Designing a minibinder against a Kocuria polyketide cyclase

Target, the polyketide cyclase from Kocuria: MSESTIQDLHAEDGIALRAAIDAPIETVWSFLRDPANHARIDGSQMVRAAVGQEPLEHVGQVFVMEMLWTDGTTQYRTENHVTRYDLEHRLEWLVADEGQEPQGWAWGWILRSTPEDTTEVVNYCDWSRASEQTRQAKGFPVVEKEKIEATLHRLADELS

Starting binder: MTEEEKSDAAEMVFLAKVLLEAFGYDEELERLFQKVKSGEASEAEVRRFKELLREYGLTYPGD

Co-folded model of the target and the binder:
Amino acid sequence: MSESTIQDLHAEDGIALRAAIDAPIETVWSFLRDPANHARIDGSQMVRAAVGQEPLEHVGQVFVMEMLWTDGTTQYRTENHVTRYDLEHRLEWLVADEGQEPQGWAWGWILRSTPEDTTEVVNYCDWSRASEQTRQAKGFPVVEKEKIEATLHRLADELS
Amino acid sequence: MTEEEKSDAAEMVFLAKVLLEAFGYDEELERLFQKVKSGEASEAEVRRFKELLREYGLTYPGD
């Protein structure tokens, strides 16, 4: 039974955690590029479902997620703008509340294959591009480190 | 520096820190990271920093 060791990368203006996933990079990528799969691993439990979305294929796509806020009762949607898409290496999107423009914070994944045909993954939230006003309004981190750790554990369990 | 230039620099600093911590130490990347972070990097050093980020198999943000 594999045990995933999660490493805090000590990012500035963000949170980034690294884990080893006992699956080939193609498997991990196929899972992550499909927004319909995100609710199954989301450790914050804020992501509830993707809204009619096909798997992501390129920069410029927008995918919609049904969300539950941290209060456990407020339902809302996000429009997520894919800004980085490097096949089997990097997926990133900027988050926008429904009907609004992105305000400079991103979620993303970095993948690297190992010689053993397993995958090193980094899951990160990056608010380095957010204005001071946005940072004050959002109160980063919205999703704390422990919830991102849970996502990585659930990803590892899902694909082991 | 303009707001856009500050935002691009901050994103590069975030990415470099992640790469250095996740995928192993690189003396040149570490040195350039510190210079970019402090605002002391020359244009040539910024160009080299972007090249190193690209060599780690990542699309360089802000290109």

All structures and outcomes here come from computation, and none was measured in the laboratory.

1. What happens when the binder's second helix takes the change Phe33 to Arg? Result: The change is predicted to strengthen binding greatly. Phe33 has no stable contact with the target, whereas Arg33 forms a salt bridge with target Glu12, and binder Leu58 also settles against target His89. A long, positive side chain probably suits the nearby acid better than an aromatic ring does. This variant becomes the parent sequence.

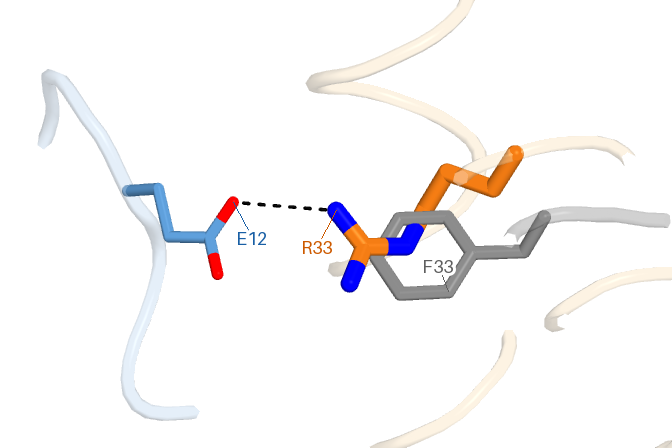
Phe33 to Arg beside target Glu12, with the old side chain in gray, the new one in orange and the target in blue. Dashes in these pictures mark polar contacts in a single prediction; a bond that most other predictions lack is treated as absent in the text.

2. What does Lys17 to Arg do in the binder's first helix? Result: Predicted binding is essentially unchanged. Lys17 only grazes the target loop from Leu9 to Glu12, while Arg17 makes a hydrogen bond to the backbone of target His10. The extra bond brings no evident benefit, and the parent sequence keeps Lys17.

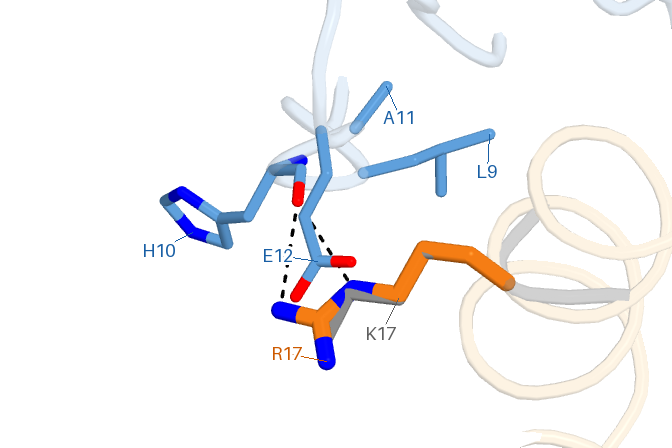
Lys17 to Arg, with target Leu9, His10, Ala11 and Glu12.

3. How does Phe23 to Val, also in the first helix, fare? Result: This variant is predicted to weaken binding. The phenyl ring rests against target Ile110 and Arg112, but valine only brushes target Arg18 and Arg112, presumably because it is too short. The backbone of binder Ala22 gains a hydrogen bond to target Arg18, while binder Thr59 loses its backbone bond to target Asp86. Phe23 stays.

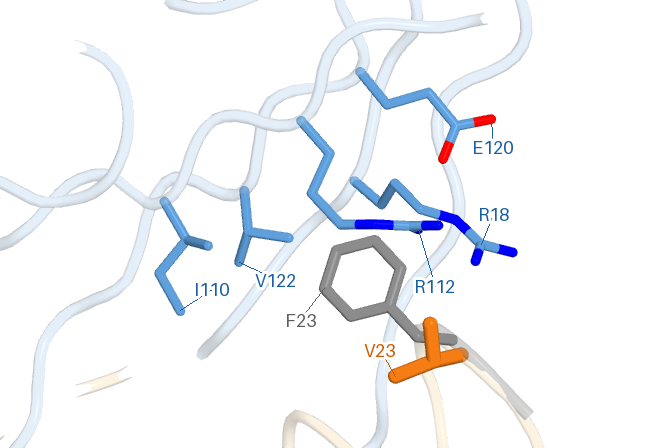
Phe23 to Val, with target Arg18, Ile110 and Arg112.

4. What follows from Arg33 to Trp in the second helix? Result: Binding is predicted to weaken sharply. Tryptophan hardly reaches target Glu12 and cannot form the salt bridge, and binder Leu58 loses contact with target His89. With both aromatic residues doing much worse than arginine, charge seems to matter more here than bulk. Arg33 is retained.

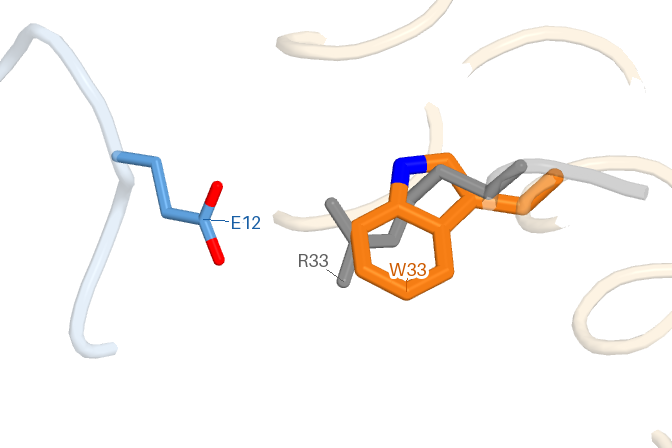
Arg33 to Trp, beside target Glu12.

5. What is the effect of Leu15 to Tyr in the first helix? Result: Modelled binding stays about level. Tyrosine keeps leucine's contact with target Arg90 and adds one with target Ile110. However, binder Glu11 loses its salt bridge to that arginine, binder Leu58 stops packing against it, and binder Thr59 loses its backbone bond to target Asp86. The gain and losses may cancel, and the change is not kept.

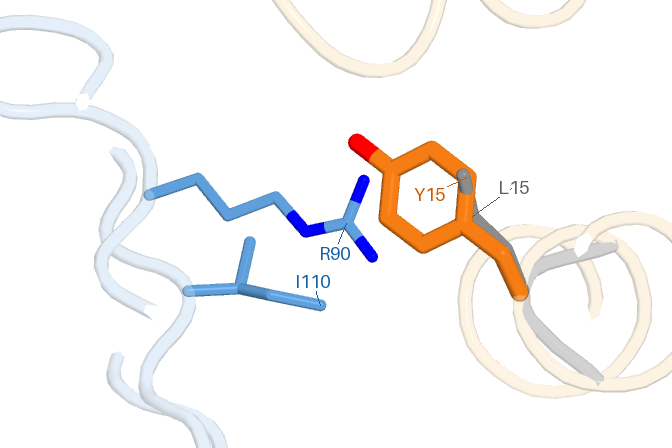
Leu15 to Tyr, with target Arg90 and Ile110.

6. How does the first helix respond to Glu21 to Tyr? Result: The change is predicted to weaken binding greatly. Both side chains lie against target Leu9. Binder Lys17 even gains a hydrogen bond to target His10 and a salt bridge to target Glu12, and binder Ala22 gains a backbone bond to target Arg18. These contacts do not explain the loss. Glu21 remains.

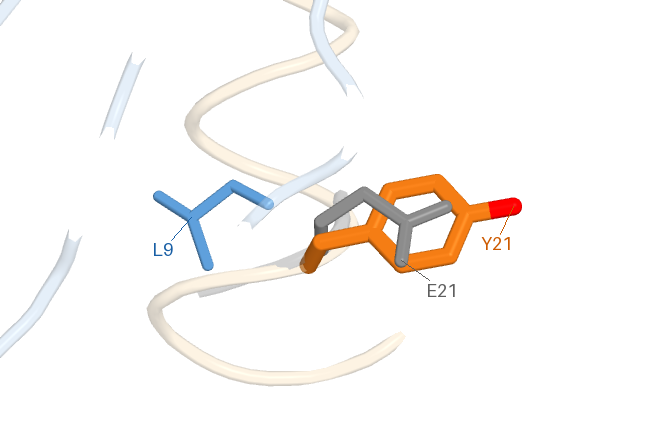
Glu21 to Tyr, next to target Leu9.

7. What about Phe14 to Asp in the first helix? Result: A large weakening of binding is predicted. Phe14 covers a patch formed by target Ala11, Asp13, Gly14, Tyr124 and Asp126. The variant cannot be placed reliably on the target, so its contacts are unknown. Removing a broad ring and bringing a negative charge toward two acids are both plausible causes. The parent sequence keeps Phe14.

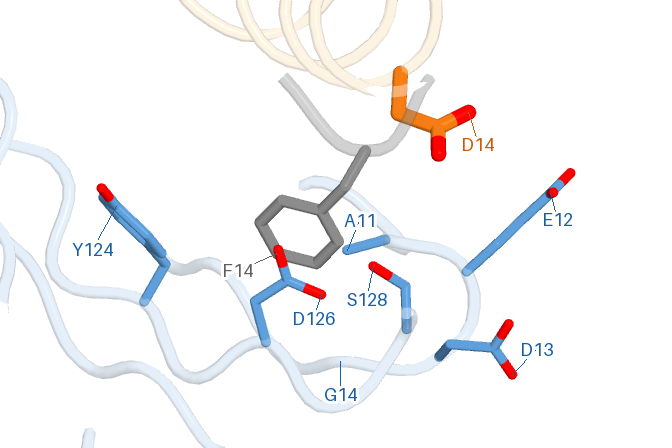
Phe14 to Asp, with target Ala11, Asp13, Gly14, Tyr124 and Asp126.

8. What comes of Glu11 to Arg in the first helix? Result: Binding is predicted to weaken severely. Glu11 forms salt bridges with target Arg84, Arg90 and Arg129. Arg11 pairs with target Glu92 instead, but sits close to those same arginines, which probably repel it. Binder Leu58 also loses its packing, and binder Thr59 its backbone bond to target Asp86. The change is dropped.

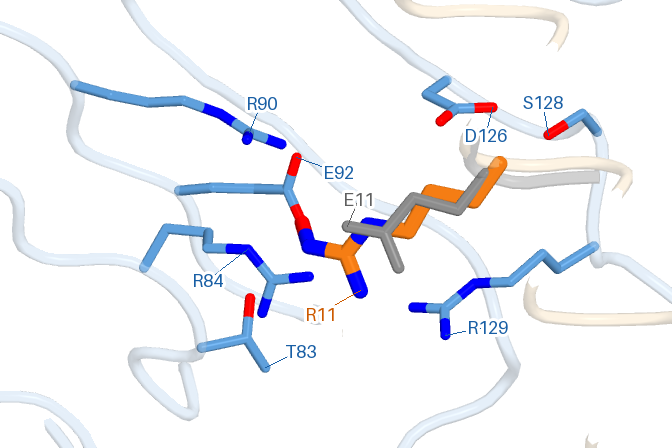
Glu11 to Arg, among target Arg84, Arg90, Glu92 and Arg129.

9. How does Glu11 to Leu compare with the parent sequence? Result: It too is predicted to weaken binding greatly. Leucine still leans on target Arg129 but makes no salt bridges. Binder Thr59 trades its backbone bond to target Asp86 for a hydrogen bond to target Arg84, and binder Leu58 leaves target His89. Avoiding repulsion is apparently not enough, which suggests that the negative charge itself matters. Glu11 stays.

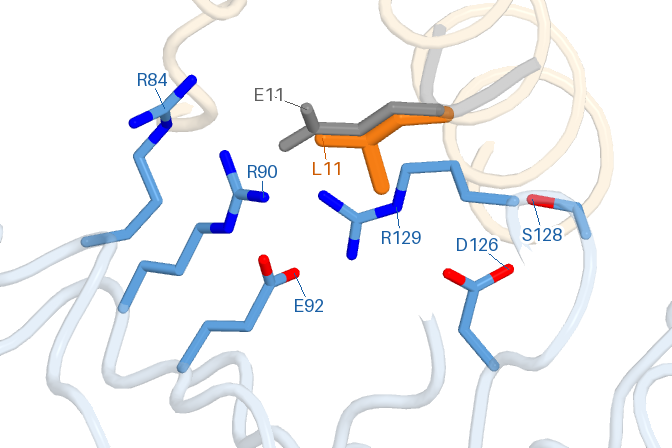
Glu11 to Leu, among target Arg84, Arg90 and Arg129.

10. What does Leu15 to Asp do in the first helix? Result: Weaker binding is predicted. Aspartate replaces packing against target Arg90 with a salt bridge, but it also lies near target Glu92 and Asp126, whose repulsion may outweigh that pairing. Binder Leu58 loses contact with target His89, and binder Thr59 loses its backbone bond to target Arg90. The parent sequence is unchanged.

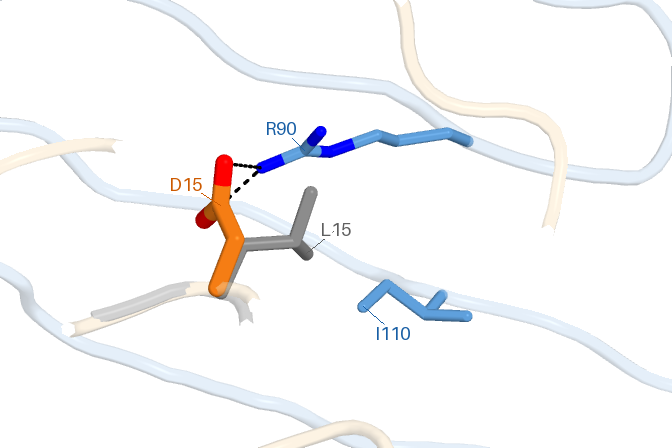
Leu15 to Asp, with target Arg90 and Ile110.

11. What happens with Ala22 to Ile in the first helix? Result: The variant is predicted to weaken binding. Either residue touches target Leu9. Binder Lys17 gains contact with target His10, but binder Phe23 comes away from target Ile110 and binder Leu58 from target His89. The larger side chain may disturb how the helix sits. Ala22 is retained.

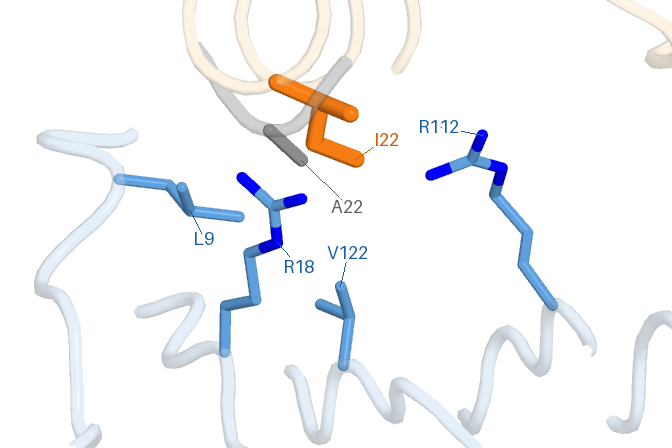
Ala22 to Ile, with target Leu9, Arg18, Arg112 and Val122.

12. How does Leu15 to Ile fare in the first helix? Result: This change is predicted to strengthen binding. Isoleucine keeps the contact with target Arg90 and also reaches target Tyr124. Binder Asp8 gains a salt bridge to target Arg84, and binder Phe14 and Val18 meet target Glu12 and Ala16, respectively. Backbone bonds from binder Ala10 to target Ser128 and from binder Thr59 to target Arg90 are lost. Branching nearer the backbone may give a closer fit than leucine or tyrosine, without aspartate's charge. Ile15 joins Arg33 in the parent sequence.

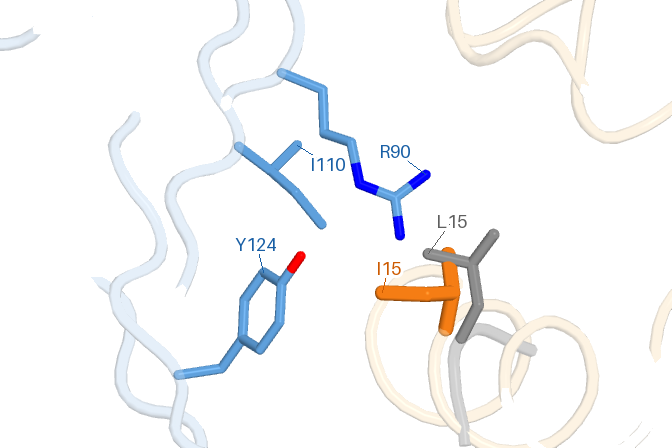
Leu15 to Ile, with target Arg90, Ile110 and Tyr124.

13. What is the effect of Glu11 to Trp in the first helix? Result: Predicted binding weakens greatly. Tryptophan lies against target Arg84 and Arg129 and hydrogen-bonds to target Glu92, but this apparently cannot replace glutamate's salt bridges. Binder Ala10 regains its bond to target Ser128, while binder Asp8, Phe14 and Thr59 lose interactions. Glu11 remains.

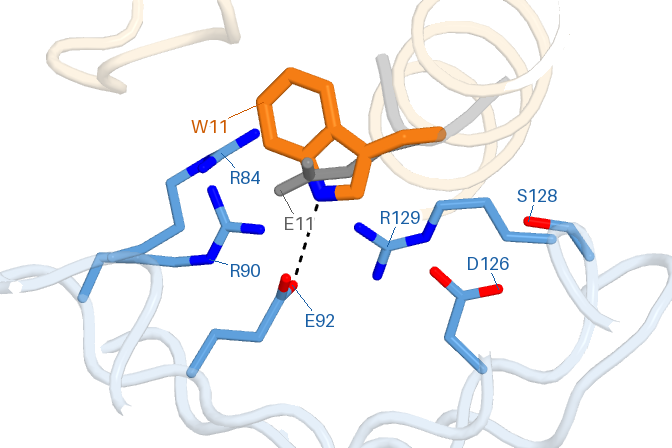
Glu11 to Trp, among target Arg84, Arg90, Glu92 and Arg129.

14. What about Glu11 to Asp at the same binder position? Result: Binding is predicted to hold roughly steady. Aspartate keeps the salt bridges with target Arg84 and Arg90, although it merely packs against target Arg129 and lies near target Asp126 as well as Glu92. This supports negative charge as the main need here, with length less important. The parent sequence keeps Glu11.

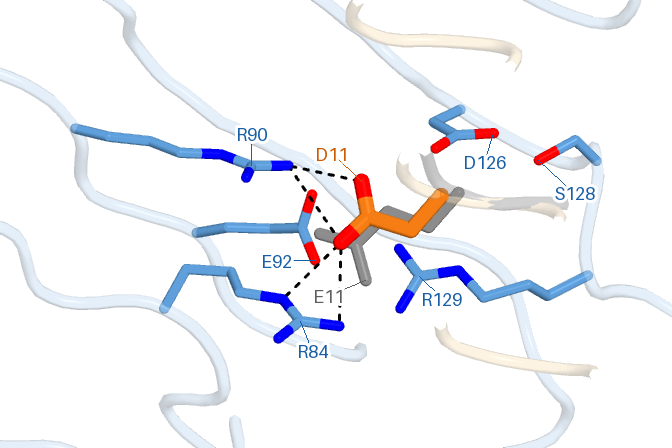
Glu11 to Asp, among target Arg84, Arg90, Glu92, Asp126 and Arg129.

15. What follows from Gly57 to Arg in the binder's C-terminal loop? Result: It is predicted to weaken binding. Glycine scarcely meets target Asp86 and His89, whereas arginine rests on that histidine and hydrogen-bonds to it. The added contacts do not account for the outcome, though the loop may need glycine's backbone freedom. Gly57 stays.

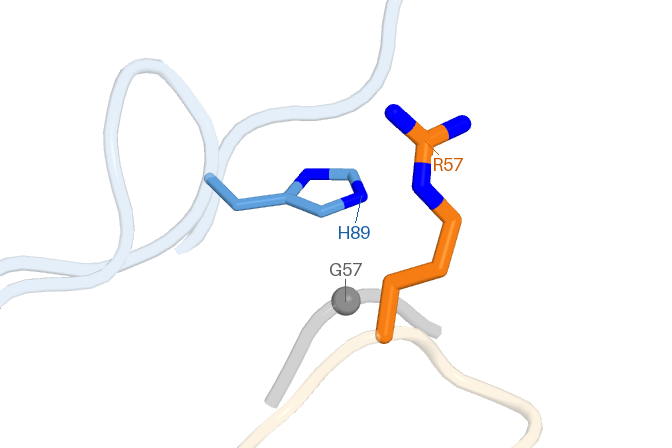
Gly57 to Arg, beside target His89.

16. How does the second helix respond to Lys37 to Tyr? Result: Modelled binding weakens. Lys37 forms a salt bridge with target Glu12, while tyrosine finds no lasting partner on the target. As at binder position 33, a positive side chain seems to suit this acid better than a ring. Lys37 is retained.

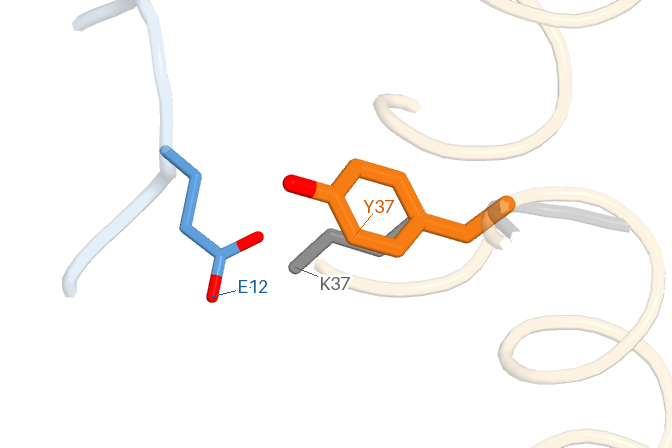
Lys37 to Tyr, beside target Glu12.

17. What does Thr59 to Gly do in the binder's C-terminal loop? Result: Little difference in binding is predicted. The side-chain hydrogen bond to target Asp86 disappears, but the backbone bond survives and may be sufficient. Salt bridges from binder Asp8 to target Arg84 and from binder Glu11 to target Arg129 also go, at no clear cost. Thr59 remains in the parent sequence.

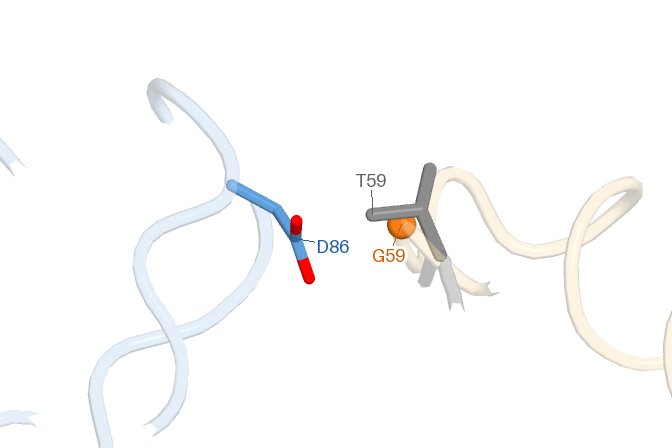
Thr59 to Gly, next to target Asp86.

18. What comes of Glu21 to His in the first helix? Result: Predicted binding is about the same. Histidine rests on target Leu9, as glutamate does. Binder Arg33 loses its salt bridge with target Glu12, but binder Lys17 forms one and binder Leu19 reaches target Ile110, which may compensate. An acid therefore seems unnecessary at position 21, though Glu21 stays.

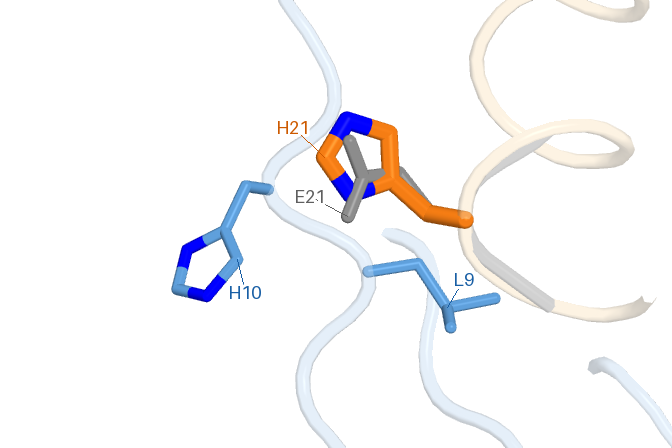
Glu21 to His, with target Leu9 and His10.

19. What happens with Tyr60 to Met in the binder's C-terminal loop? Result: The change is predicted to strengthen binding. Tyrosine lies against target Arg84 and hydrogen-bonds to target Arg90, while methionine only skims both. Binder Ala10 regains its backbone bond to target Ser128 and binder Thr59 packs against target Asp86, although binder Asp8 loses its salt bridge and binder Phe14 leaves target Glu12. Methionine's own contacts do not explain the gain, which may come from its neighbours settling differently. Met60 is carried forward.

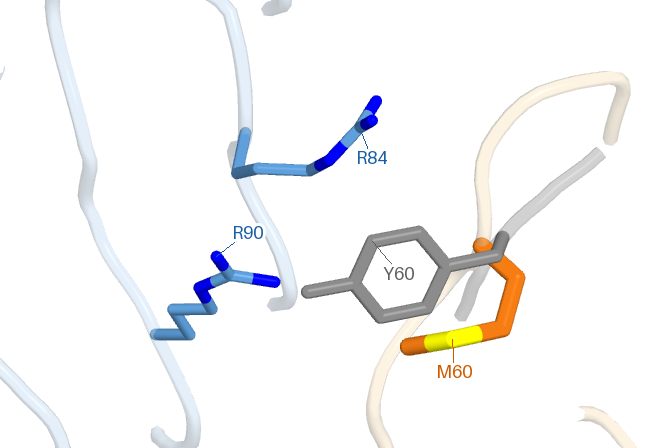
Tyr60 to Met, with target Arg84 and Arg90.

The best design overall combines Phe33 to Arg, Leu15 to Ile and Tyr60 to Met. It is predicted to bind far more strongly than the starting binder, and its interface is modelled with confidence.

Final binder: MTEEEKSDAAEMVFIAKVLLEAFGYDEELERLRQKVKSGEASEAEVRRFKELLREYGLTMPGD

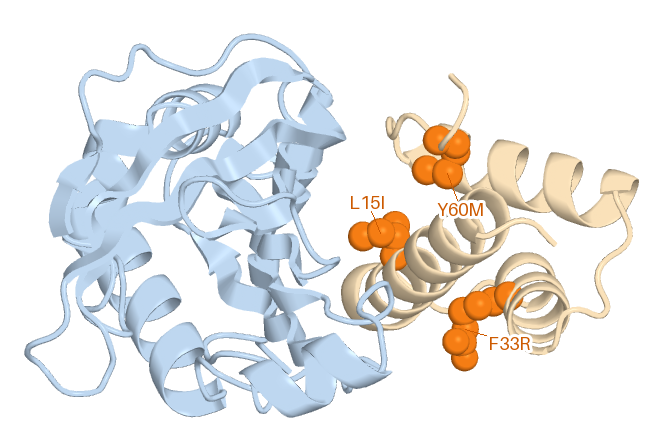
The whole final complex, with the target in pale blue, the binder in pale orange and the side chains that differ from the start as orange spheres.

What does this target want from a binder? On the binder's first helix, the predictions favor an acid at position 11, either Glu or Asp, facing target Arg84, Arg90 and Arg129. They also favor Phe14 over the patch around target Tyr124, Ile15 against target Arg90 and Tyr124, a small Ala22 beside target Leu9, and Phe23 reaching target Ile110 and Arg112. On the second helix, they favor positive side chains at positions 33 and 37, paired with target Glu12. In the binder's loop, Gly is preferred to Arg at 57 and Met to Tyr at 60. The binder tolerates Arg17, His21 or Gly59 with little predicted effect.

The changes to avoid in the binder, according to the predictions, are removing or reversing the charge at 11, placing Asp at 14 or 15, putting Tyr at 21, enlarging 22, shrinking 23, and using aromatic rings at 33 or 37. Added contacts alone are a poor guide to predicted binding, so each change is best judged across the whole interface.